Variants of a nanobody against EsaC, worked through one at a time

The target is protein EsaC from Staphylococcus aureus.

Target sequence: MEVRSGYLRKAEQYNRLEFNLSIALDDVESTAKDVQTAKSSANKDSVSVKGKAPNTLYIEKRNLMKQKLEMLGEDIDKNKESLQKAKGIAGEKASEYFNKAMN

Starting nanobody, numbered sequentially along the chain: QVKLQQSGGGLVQPGGSLRLSCAASESIFGYSIMGWYRQAPGNQRELVATIFSSGSTIYADSVKGRFTISRDNAKNTVYLQMNNLEPGDTAVYYCNLLRFPRGEPFYDYWGQGTQVTVSS

Predicted complex (target, then binder):
Amino acid sequence: MEVRSGYLRKAEQYNRLEFNLSIALDDVESTAKDVQTAKSSANKDSVSVKGKAPNTLYIEKRNLMKQKLEMLGEDIDKNKESLQKAKGIAGEKASEYFNKAMN
Amino acid sequence: QVKLQQSGGGLVQPGGSLRLSCAASESIFGYSIMGWYRQAPGNQRELVATIFSSGSTIYADSVKGRFTISRDNAKNTVYLQMNNLEPGDTAVYYCNLLRFPRGEPFYDYWGQGTQVTVSS
């Protein structure tokens, strides 16, 4: 009885963690979309000037911003992978402790 | 005190389908684990399916691929969709709710039971 109650409490705790991690994943996915939008906007800001070369300083700043956005996108992907793994582990632990409570 | 009201069930031929419902008198949103159990005459009550607040599910091996548990938090209701029913599924089915109030012991609630009979 006391051991069953302890297992159920652990199952609930890991279920709460899994749920909160799913919320964090939604936030990360929203951020990934914002970064993709910013990358698209940076491409639209490319100067297309008939008969004139674009300003060199403008091109350098644009390229730097694109590089920073690409690096940010890569960092977001790494965070997403870590959260997905953690969510998976939390779900497995919740099931494991629930099954222990049922036996 | 939460009350669980079950509905659905009845007599069906093998291969048929039924949908069980279990409505809670209070919100089931948040920290709760709900499930379906069944008991055939002469047997102990056994787990059929469980759904966590996260939406994650557990199924008994004997019902995997045939039964689906789901929840509708707006209606405070959990469902069990039973497809490809077999005579071995004949039992009284019970809805269960485990509540985990913050900083308090959990609470264990059961529905009244509903008979499911699968017979030619």

All structures and outcomes here are computed, not measured, so every statement about binding is a prediction read from models.

1. What happens to the starting design, the best design so far, when four substitutions come together: phenylalanine 52 to isoleucine and isoleucine 58 to phenylalanine in CDR2, with leucine 98 to valine and glutamate 104 to aspartate in CDR3?

Result: The variant comes out behind in the prediction, and the starting design stands. There, the binder's Phe52 packs against the target's Asn15, Ala94, Ser95 and Phe98, Ile58 against Ser95 and Phe98, and Leu98 against Leu8, while Glu104 only grazes Arg9. The variant has no reliable modelled placement, so its new contacts cannot be read and no single substitution can be blamed.

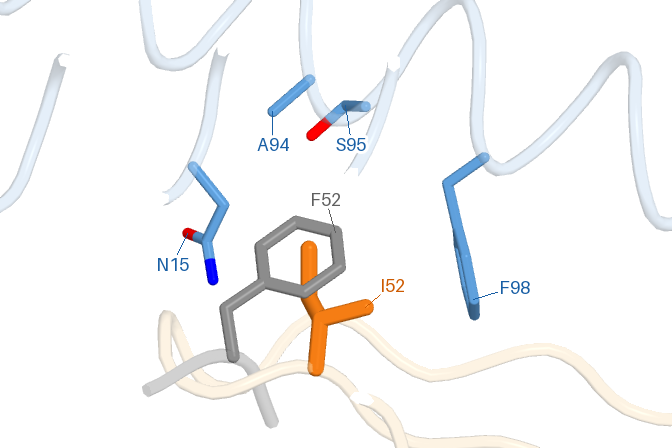
Phenylalanine 52 to isoleucine, with the old side chain gray, the new one orange, and the target's Asn15, Ala94, Ser95 and Phe98 blue. Dashes in these pictures mark polar contacts in a single prediction; only those that persist from model to model count as bonds in the text.

2. What does phenylalanine 52 to serine do on its own in CDR2?

Result: It is predicted to impair binding, so Phe52 stays. The phenylalanine lies against the target's Asn15, Ala94, Ser95 and Phe98, and the model finds no dependable position for the serine version. A likely reason is that serine, small and polar, cannot replace the apolar contact of a large ring.

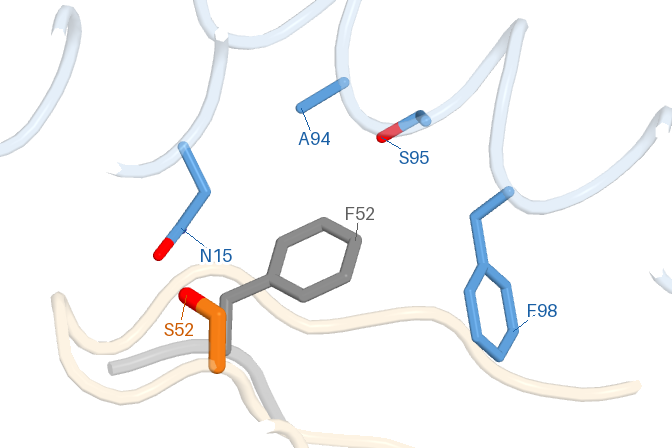
Phenylalanine 52 to serine, laid onto the earlier design's pose, near the target's Asn15, Ala94, Ser95 and Phe98.

3. Can CDR1 take a negative charge, through tyrosine 31 to aspartate?

Result: The modelled interaction gets weaker, and Tyr31 is kept. In the best design so far, this tyrosine packs against the target's Arg16. Aspartate could in principle attract an arginine, but the variant's placement is too uncertain to show whether they meet. Losing the ring's broad contact may cost more than the charge returns.

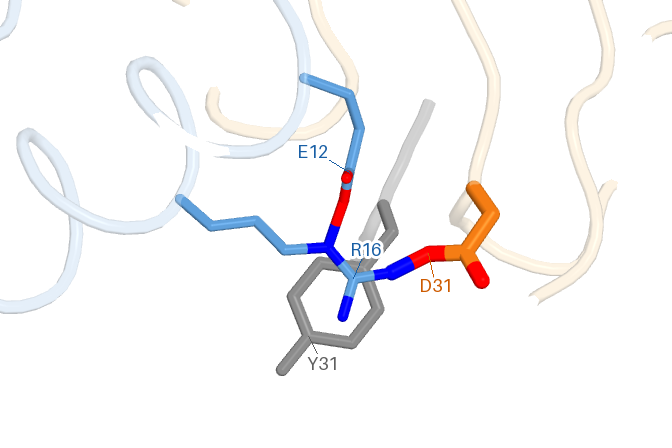
Tyrosine 31 to aspartate, with the target's Glu12 and Arg16.

4. How does a more basic surface fare, with tyrosine 31 to lysine in CDR1, and threonine 50 to arginine and phenylalanine 52 to tyrosine in CDR2?

Result: This combination is predicted to be harmful and is not carried forward. It replaces Tyr31 beside the target's Arg16, Thr50 beside Phe98, and Phe52 beside Asn15, Ala94, Ser95 and Phe98. The new contacts are unresolved. Lysine near Arg16 would bring like charges together, a plausible drawback, though the three effects cannot be separated.

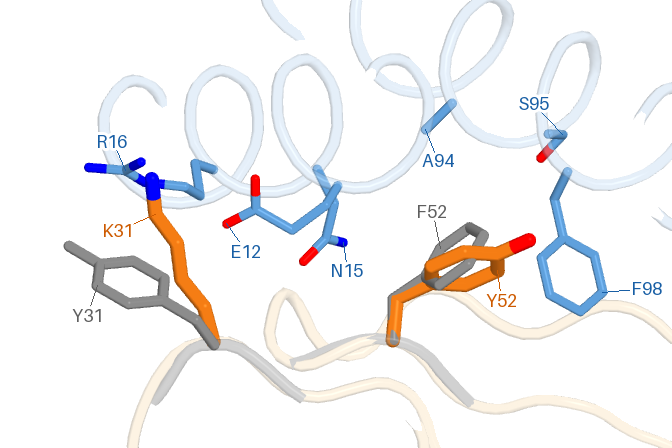
Tyrosine 31 to lysine and phenylalanine 52 to tyrosine, laid onto the earlier design's pose, near target residues including Arg16, Asn15 and Phe98.

5. Does asparagine 96 to glycine, which removes a whole side chain from CDR3, change anything?

Result: It does, for the worse: the substitution is predicted to destabilize the complex, and Asn96 remains. Yet Asn96 has no steady contact with the target in the best design so far, so the contacts do not explain the loss. Glycine's extra backbone freedom may unsettle the loop.

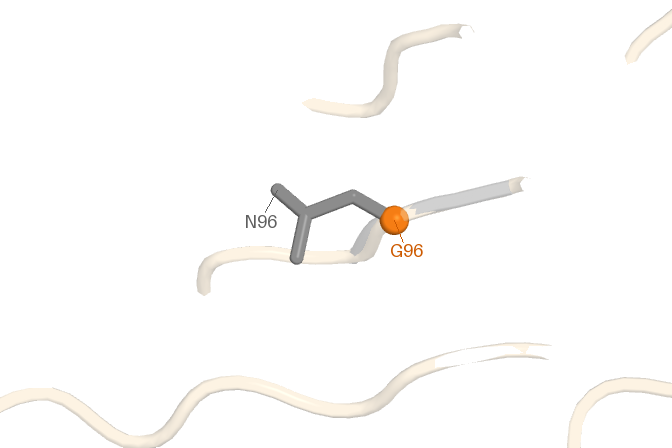
Asparagine 96 to glycine, laid onto the earlier design's pose, with no target residue close enough to be drawn.

6. What if residue 52 in CDR2 keeps its aromatic ring but gains a hydroxyl, through phenylalanine 52 to tyrosine alone?

Result: The variant falls behind in the prediction, leaving Phe52 in place. The original ring packs against the target's Asn15, Ala94, Ser95 and Phe98; the tyrosine's own contacts are not reliably modelled. Since the hydroxyl is the only difference, its added size and polarity are the likely problem.

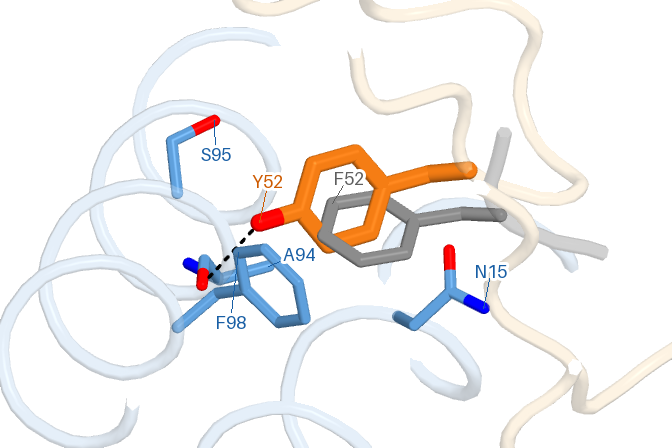
Phenylalanine 52 to tyrosine, with the target's Asn15, Ala94, Ser95 and Phe98.

7. How do three CDR2 substitutions fare together: threonine 50 to histidine, serine 53 to alanine, and isoleucine 58 to leucine?

Result: Together they are predicted to impair binding, and none is adopted. Before the change, Thr50 packs against the target's Phe98, Ile58 against Ser95 and Phe98, and Ser53 hydrogen-bonds to Asn15 through both backbone and side chain. Alanine cannot make the side-chain bond, which may contribute, but the variant's contacts are unresolved and its parts untested singly.

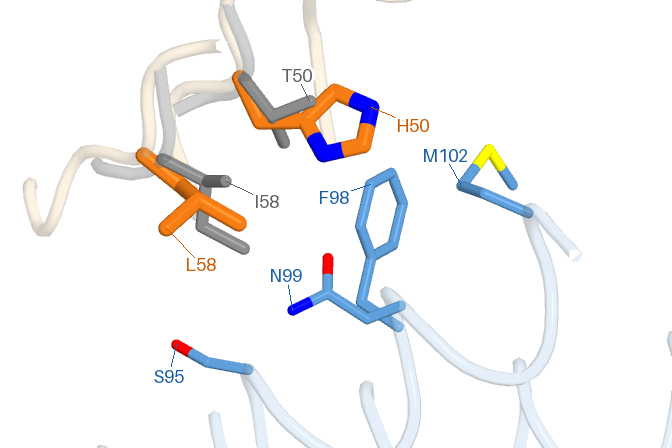
Threonine 50 to histidine and isoleucine 58 to leucine, laid onto the earlier design's pose, near the target's Ser95, Phe98, Asn99 and Met102.

8. What do four more polar side chains do: phenylalanine 52 to histidine and serine 54 to arginine in CDR2, phenylalanine 100 to asparagine and arginine 102 to glutamine in CDR3?

Result: The modelled interaction weakens, and the best design so far is unchanged. Phe52 and Phe100 both give up ring contacts, the latter with the target's Leu8 and Glu12. Ser54 had hydrogen-bonded to Asn15 and Glu18. Replacing Arg102 removes a like charge near Arg16, but any benefit does not rescue the group; losing two apolar rings is a reasonable suspect.

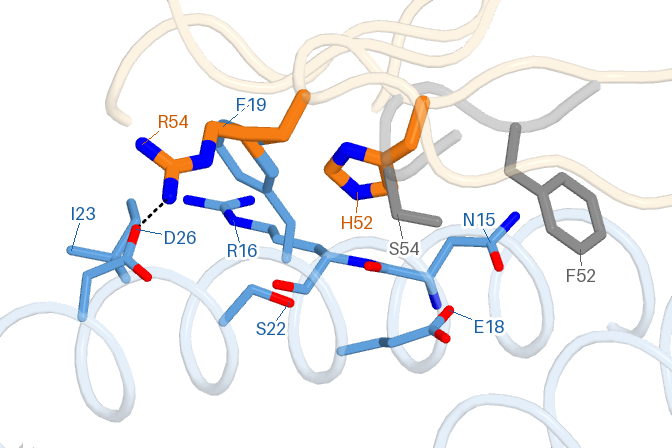
Phenylalanine 52 to histidine and serine 54 to arginine, near target residues including Asn15, Glu18 and Phe19.

9. Can CDR2 be rebuilt with threonine 50 to arginine, serine 53 to tyrosine, serine 54 to alanine, and serine 56 to aspartate?

Result: The prediction puts this variant behind, so all four original residues stay. Ser53 hydrogen-bonds to the target's Asn15, Ser54 to Asn15 and Glu18, and Ser56 to Glu18. No trustworthy new contacts appear. Aspartate 56 would place a negative charge near Glu18, a likely repulsion, although the other substitutions may matter as much.

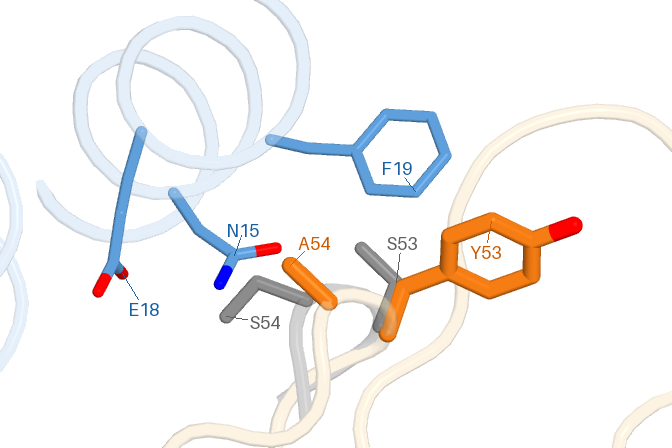
Serine 53 to tyrosine and serine 54 to alanine, laid onto the earlier design's pose, near the target's Asn15, Glu18 and Phe19.

10. Do larger or reshaped apolar side chains help, with isoleucine 33 to leucine in CDR1, serine 54 to isoleucine in CDR2, and leucine 98 to phenylalanine in CDR3?

Result: They are predicted to be harmful as a set, and the best design so far holds. Ile33 packs against the target's Phe98, and Leu98 against Leu8. Ser54 hydrogen-bonds to Asn15 and Glu18, which isoleucine's side chain cannot do. That loss is one possible cause, but the new arrangement is not resolved.

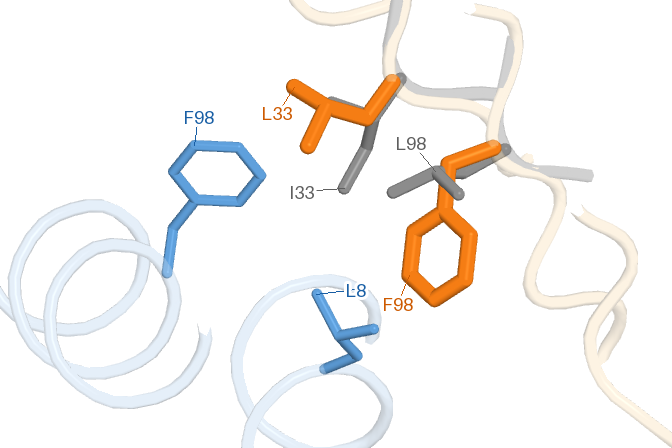
Isoleucine 33 to leucine and leucine 98 to phenylalanine, laid onto the earlier design's pose, near the target's Leu8 and Phe98.

11. Is there room in CDR2 for serine 56 to tyrosine?

Result: The single substitution is predicted to destabilize the complex, and Ser56 stays. The serine hydrogen-bonds to the target's Glu18. Tyrosine also carries a hydroxyl, but on a much larger side chain, so size is the likely obstacle; the model gives no firm view of where the ring goes.

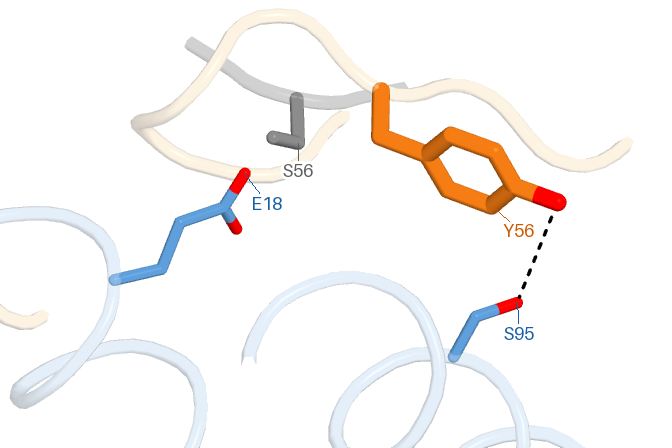
Serine 56 to tyrosine, with the target's Glu18 and Ser95.

12. What follows from phenylalanine 52 to tyrosine and serine 56 to lysine in CDR2, joined by leucine 98 to tyrosine and phenylalanine 100 to lysine in CDR3?

Result: The variant is predicted to bind less well, and nothing is carried forward. Lysine 56 might suit the target's Glu18, but no dependable contact confirms it. Meanwhile Leu98 and Phe100 give up apolar side chains beside Leu8. That loss may outweigh any gain in charge pairing, though the substitutions are not separated.

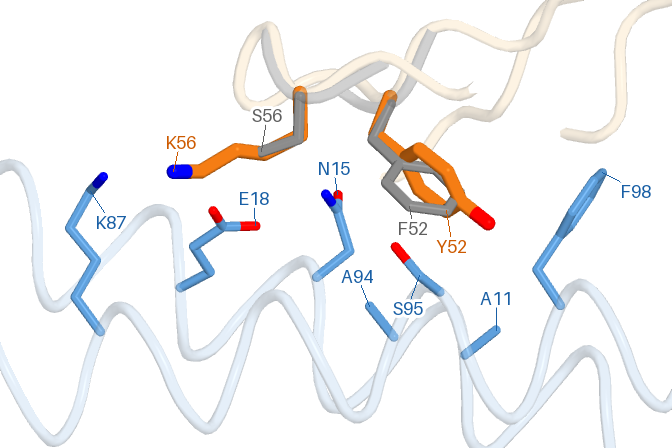
Phenylalanine 52 to tyrosine and serine 56 to lysine, laid onto the earlier design's pose, near target residues including Glu18, Lys87 and Phe98.

13. How does the design respond to phenylalanine 52 to valine and serine 56 to threonine in CDR2, together with aspartate 108 to glutamate in CDR3?

Result: The modelled interaction gets much stronger, and all three substitutions enter the best design so far. The binder shifts on the target. Val52 now only brushes Asn15, Glu18 and Ala94; Thr56 hydrogen-bonds to Glu18 and Lys87; Glu108 forms a salt bridge with Arg4 and packs against Met102, where Asp108 had no steady contact. The new charge pair plausibly helps, but the credit belongs to the group.

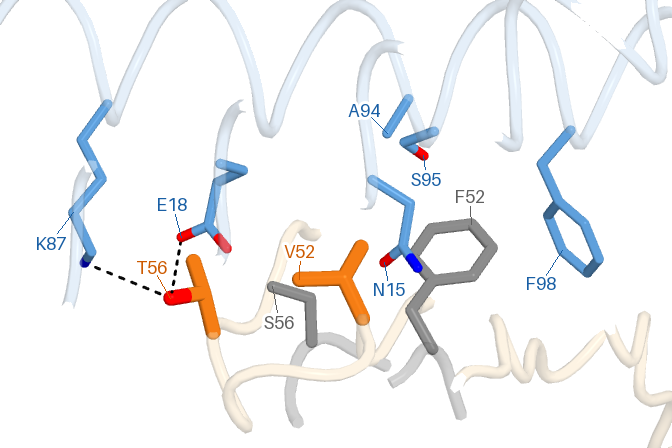
Phenylalanine 52 to valine and serine 56 to threonine, near target residues including Asn15, Glu18 and Lys87.

14. Can this new best design accept glycine 35 to leucine in CDR1, threonine 50 to serine and isoleucine 58 to leucine in CDR2, and leucine 97 to phenylalanine in CDR3?

Result: It falls far behind in the prediction, and all four are dropped. Thr50 had hydrogen-bonded to the target's Ser95, and Ile58 had packed against Gly91 and Ser95. Gly35 lies close to Phe98 with barely any contact, so leucine's added bulk there may be disruptive. The variant's placement is unreliable, and the cause remains unassigned.

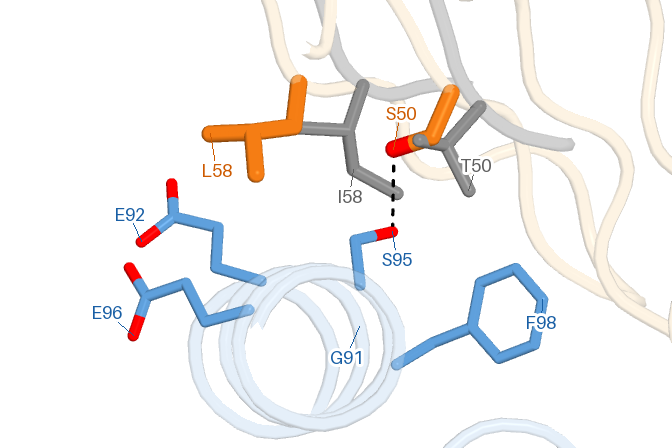
Threonine 50 to serine and isoleucine 58 to leucine, near target residues including Gly91, Ser95 and Phe98.

15. What do three CDR3 substitutions do: asparagine 96 to valine, leucine 98 to tyrosine, and phenylalanine 100 to asparagine?

Result: They are predicted to impair binding, so the best design so far keeps its CDR3. Residues 96 and 98 both lose packing on the target's Met102 while keeping Phe98. Asn100 loses Asn15, though its backbone gains a hydrogen bond to Arg16. Reduced apolar contact around Met102 fits the decline, without singling out one substitution.

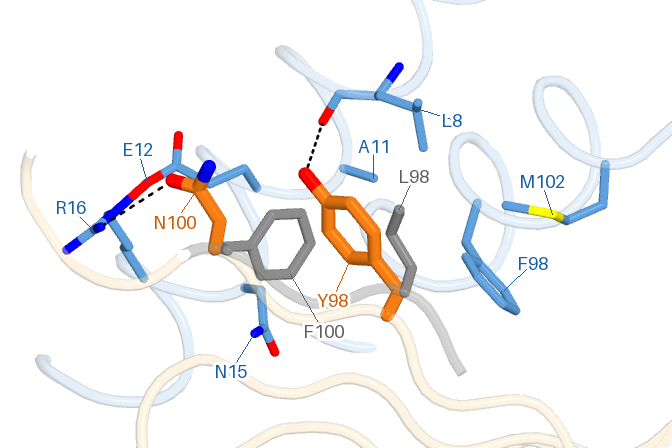
Leucine 98 to tyrosine and phenylalanine 100 to asparagine, near target residues including Leu8, Glu12 and Met102.

16. What does asparagine 96 to glycine do in CDR3 now that the binder sits differently?

Result: It comes out ahead in the prediction and is carried forward. Asn96 packs against the target's Phe98 and Met102; Gly96 only skims them. The gain therefore does not come from added contact. Relief of crowding by a polar side chain beside two apolar residues is one possible reading.

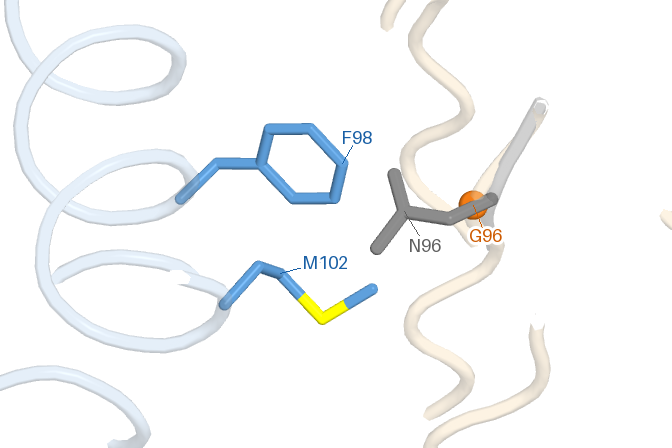
Asparagine 96 to glycine, with the target's Phe98 and Met102.

17. Is CDR1 more receptive to an acid at its neighbouring position, through serine 32 to aspartate?

Result: No, the substitution is predicted to weaken binding, and Ser32 stays. Its slight touch on the target's Asn15 disappears. Tyr31 gains a backbone hydrogen bond to Asn15, but Thr56 loses its bond to Lys87. That lost bond may contribute, though these small changes do not fully explain the result.

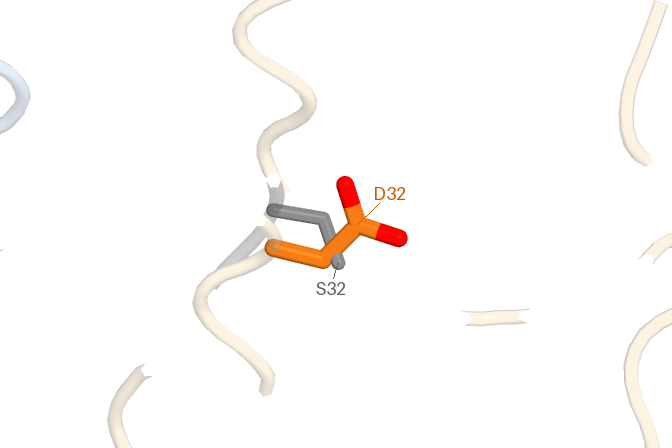
Serine 32 to aspartate, with no target residue close enough to be drawn.

18. Does trimming methionine 34 to valine in CDR1 matter?

Result: It is predicted to be harmless, with no clear change either way, and is not adopted here. Both side chains only lightly touch the target's Phe98. Swapping one apolar residue for another at the interface's margin plausibly alters little.

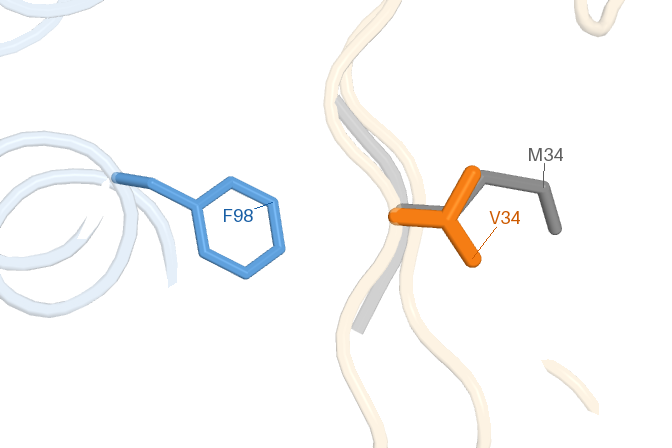
Methionine 34 to valine, with the target's Phe98.

19. What happens when methionine 34 to valine is combined with serine 54 to alanine in CDR2, and phenylalanine 106 to threonine and glutamate 108 to aspartate in CDR3?

Result: The combination is predicted to improve binding, and all four substitutions are carried forward. Ala54 loses the serine's side-chain bond, but its backbone now hydrogen-bonds to the target's Glu18 and Lys87. Asp108 keeps the salt bridge with Arg4, while Thr106 retains only a trace of Phe106's contact with Leu8 and Glu12. Val52 also packs more fully, against Asn15, Glu18 and Gly91. This closer CDR2 fit may explain the gain, but the substitutions share the credit.

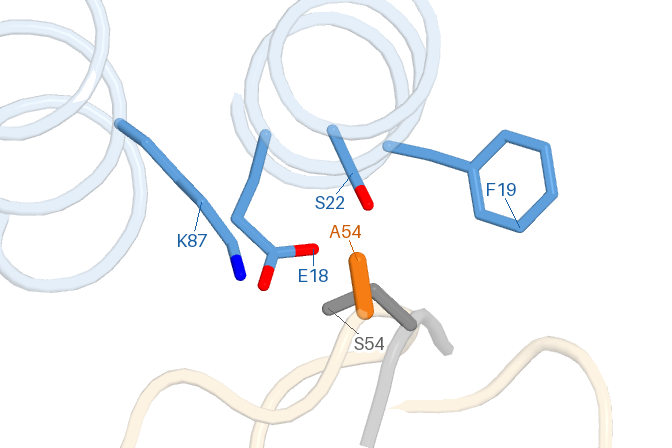
Serine 54 to alanine, with the target's Glu18, Phe19, Ser22 and Lys87.

The last variant is the overall best, predicted to be far better than the start: QVKLQQSGGGLVQPGGSLRLSCAASESIFGYSIVGWYRQAPGNQRELVATIVSAGTTIYADSVKGRFTISRDNAKNTVYLQMNNLEPGDTAVYYCGLLRFPRGEPTYDYWGQGTQVTVSS

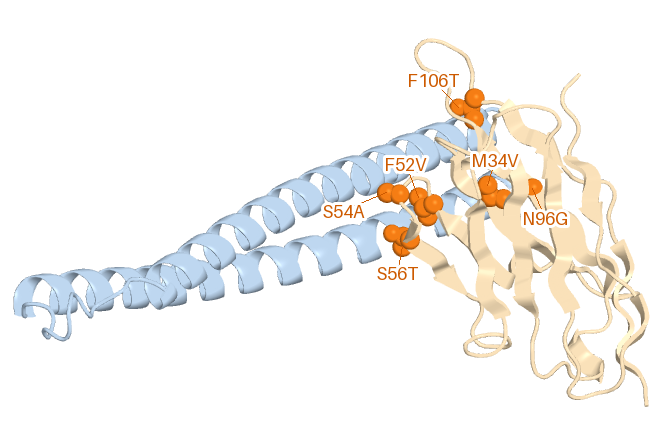
The whole final complex, with the target pale blue, the binder pale orange, and the side chains that differ from the start shown as orange spheres.

What this target wants from a binder

The predictions favor an apolar core around the target's Phe98 and Met102. Ile33, Tyr37, Leu47 and Leu98 supply it, while Phe100 packs nearby on Ala11, Glu12 and Asn15. Polar replacements at 98 and 100 fare badly, though only in groups.

In CDR2, compact side chains look safest. Valine at 52 belongs to the best design; serine or tyrosine there falls behind singly, but only in the original pose. Position 56 favors a small hydroxyl residue facing Glu18, and tyrosine there is predicted to be harmful. Alanine at 54 works in the final combination but not in an earlier one. Keep Ser53 for Asn15 and Thr50 for Ser95; their replacements fail only in groups, so this advice is tentative.

At 108, an acid suits Arg4: both glutamate and aspartate form the salt bridge once the binder has shifted. Avoid aspartate at 31 or 32, where each is predicted to weaken binding alone.

Finally, context matters. Glycine at 96 is predicted to hurt the starting design yet help the shifted one, so a substitution that fails in one pose merits another look when the pose changes.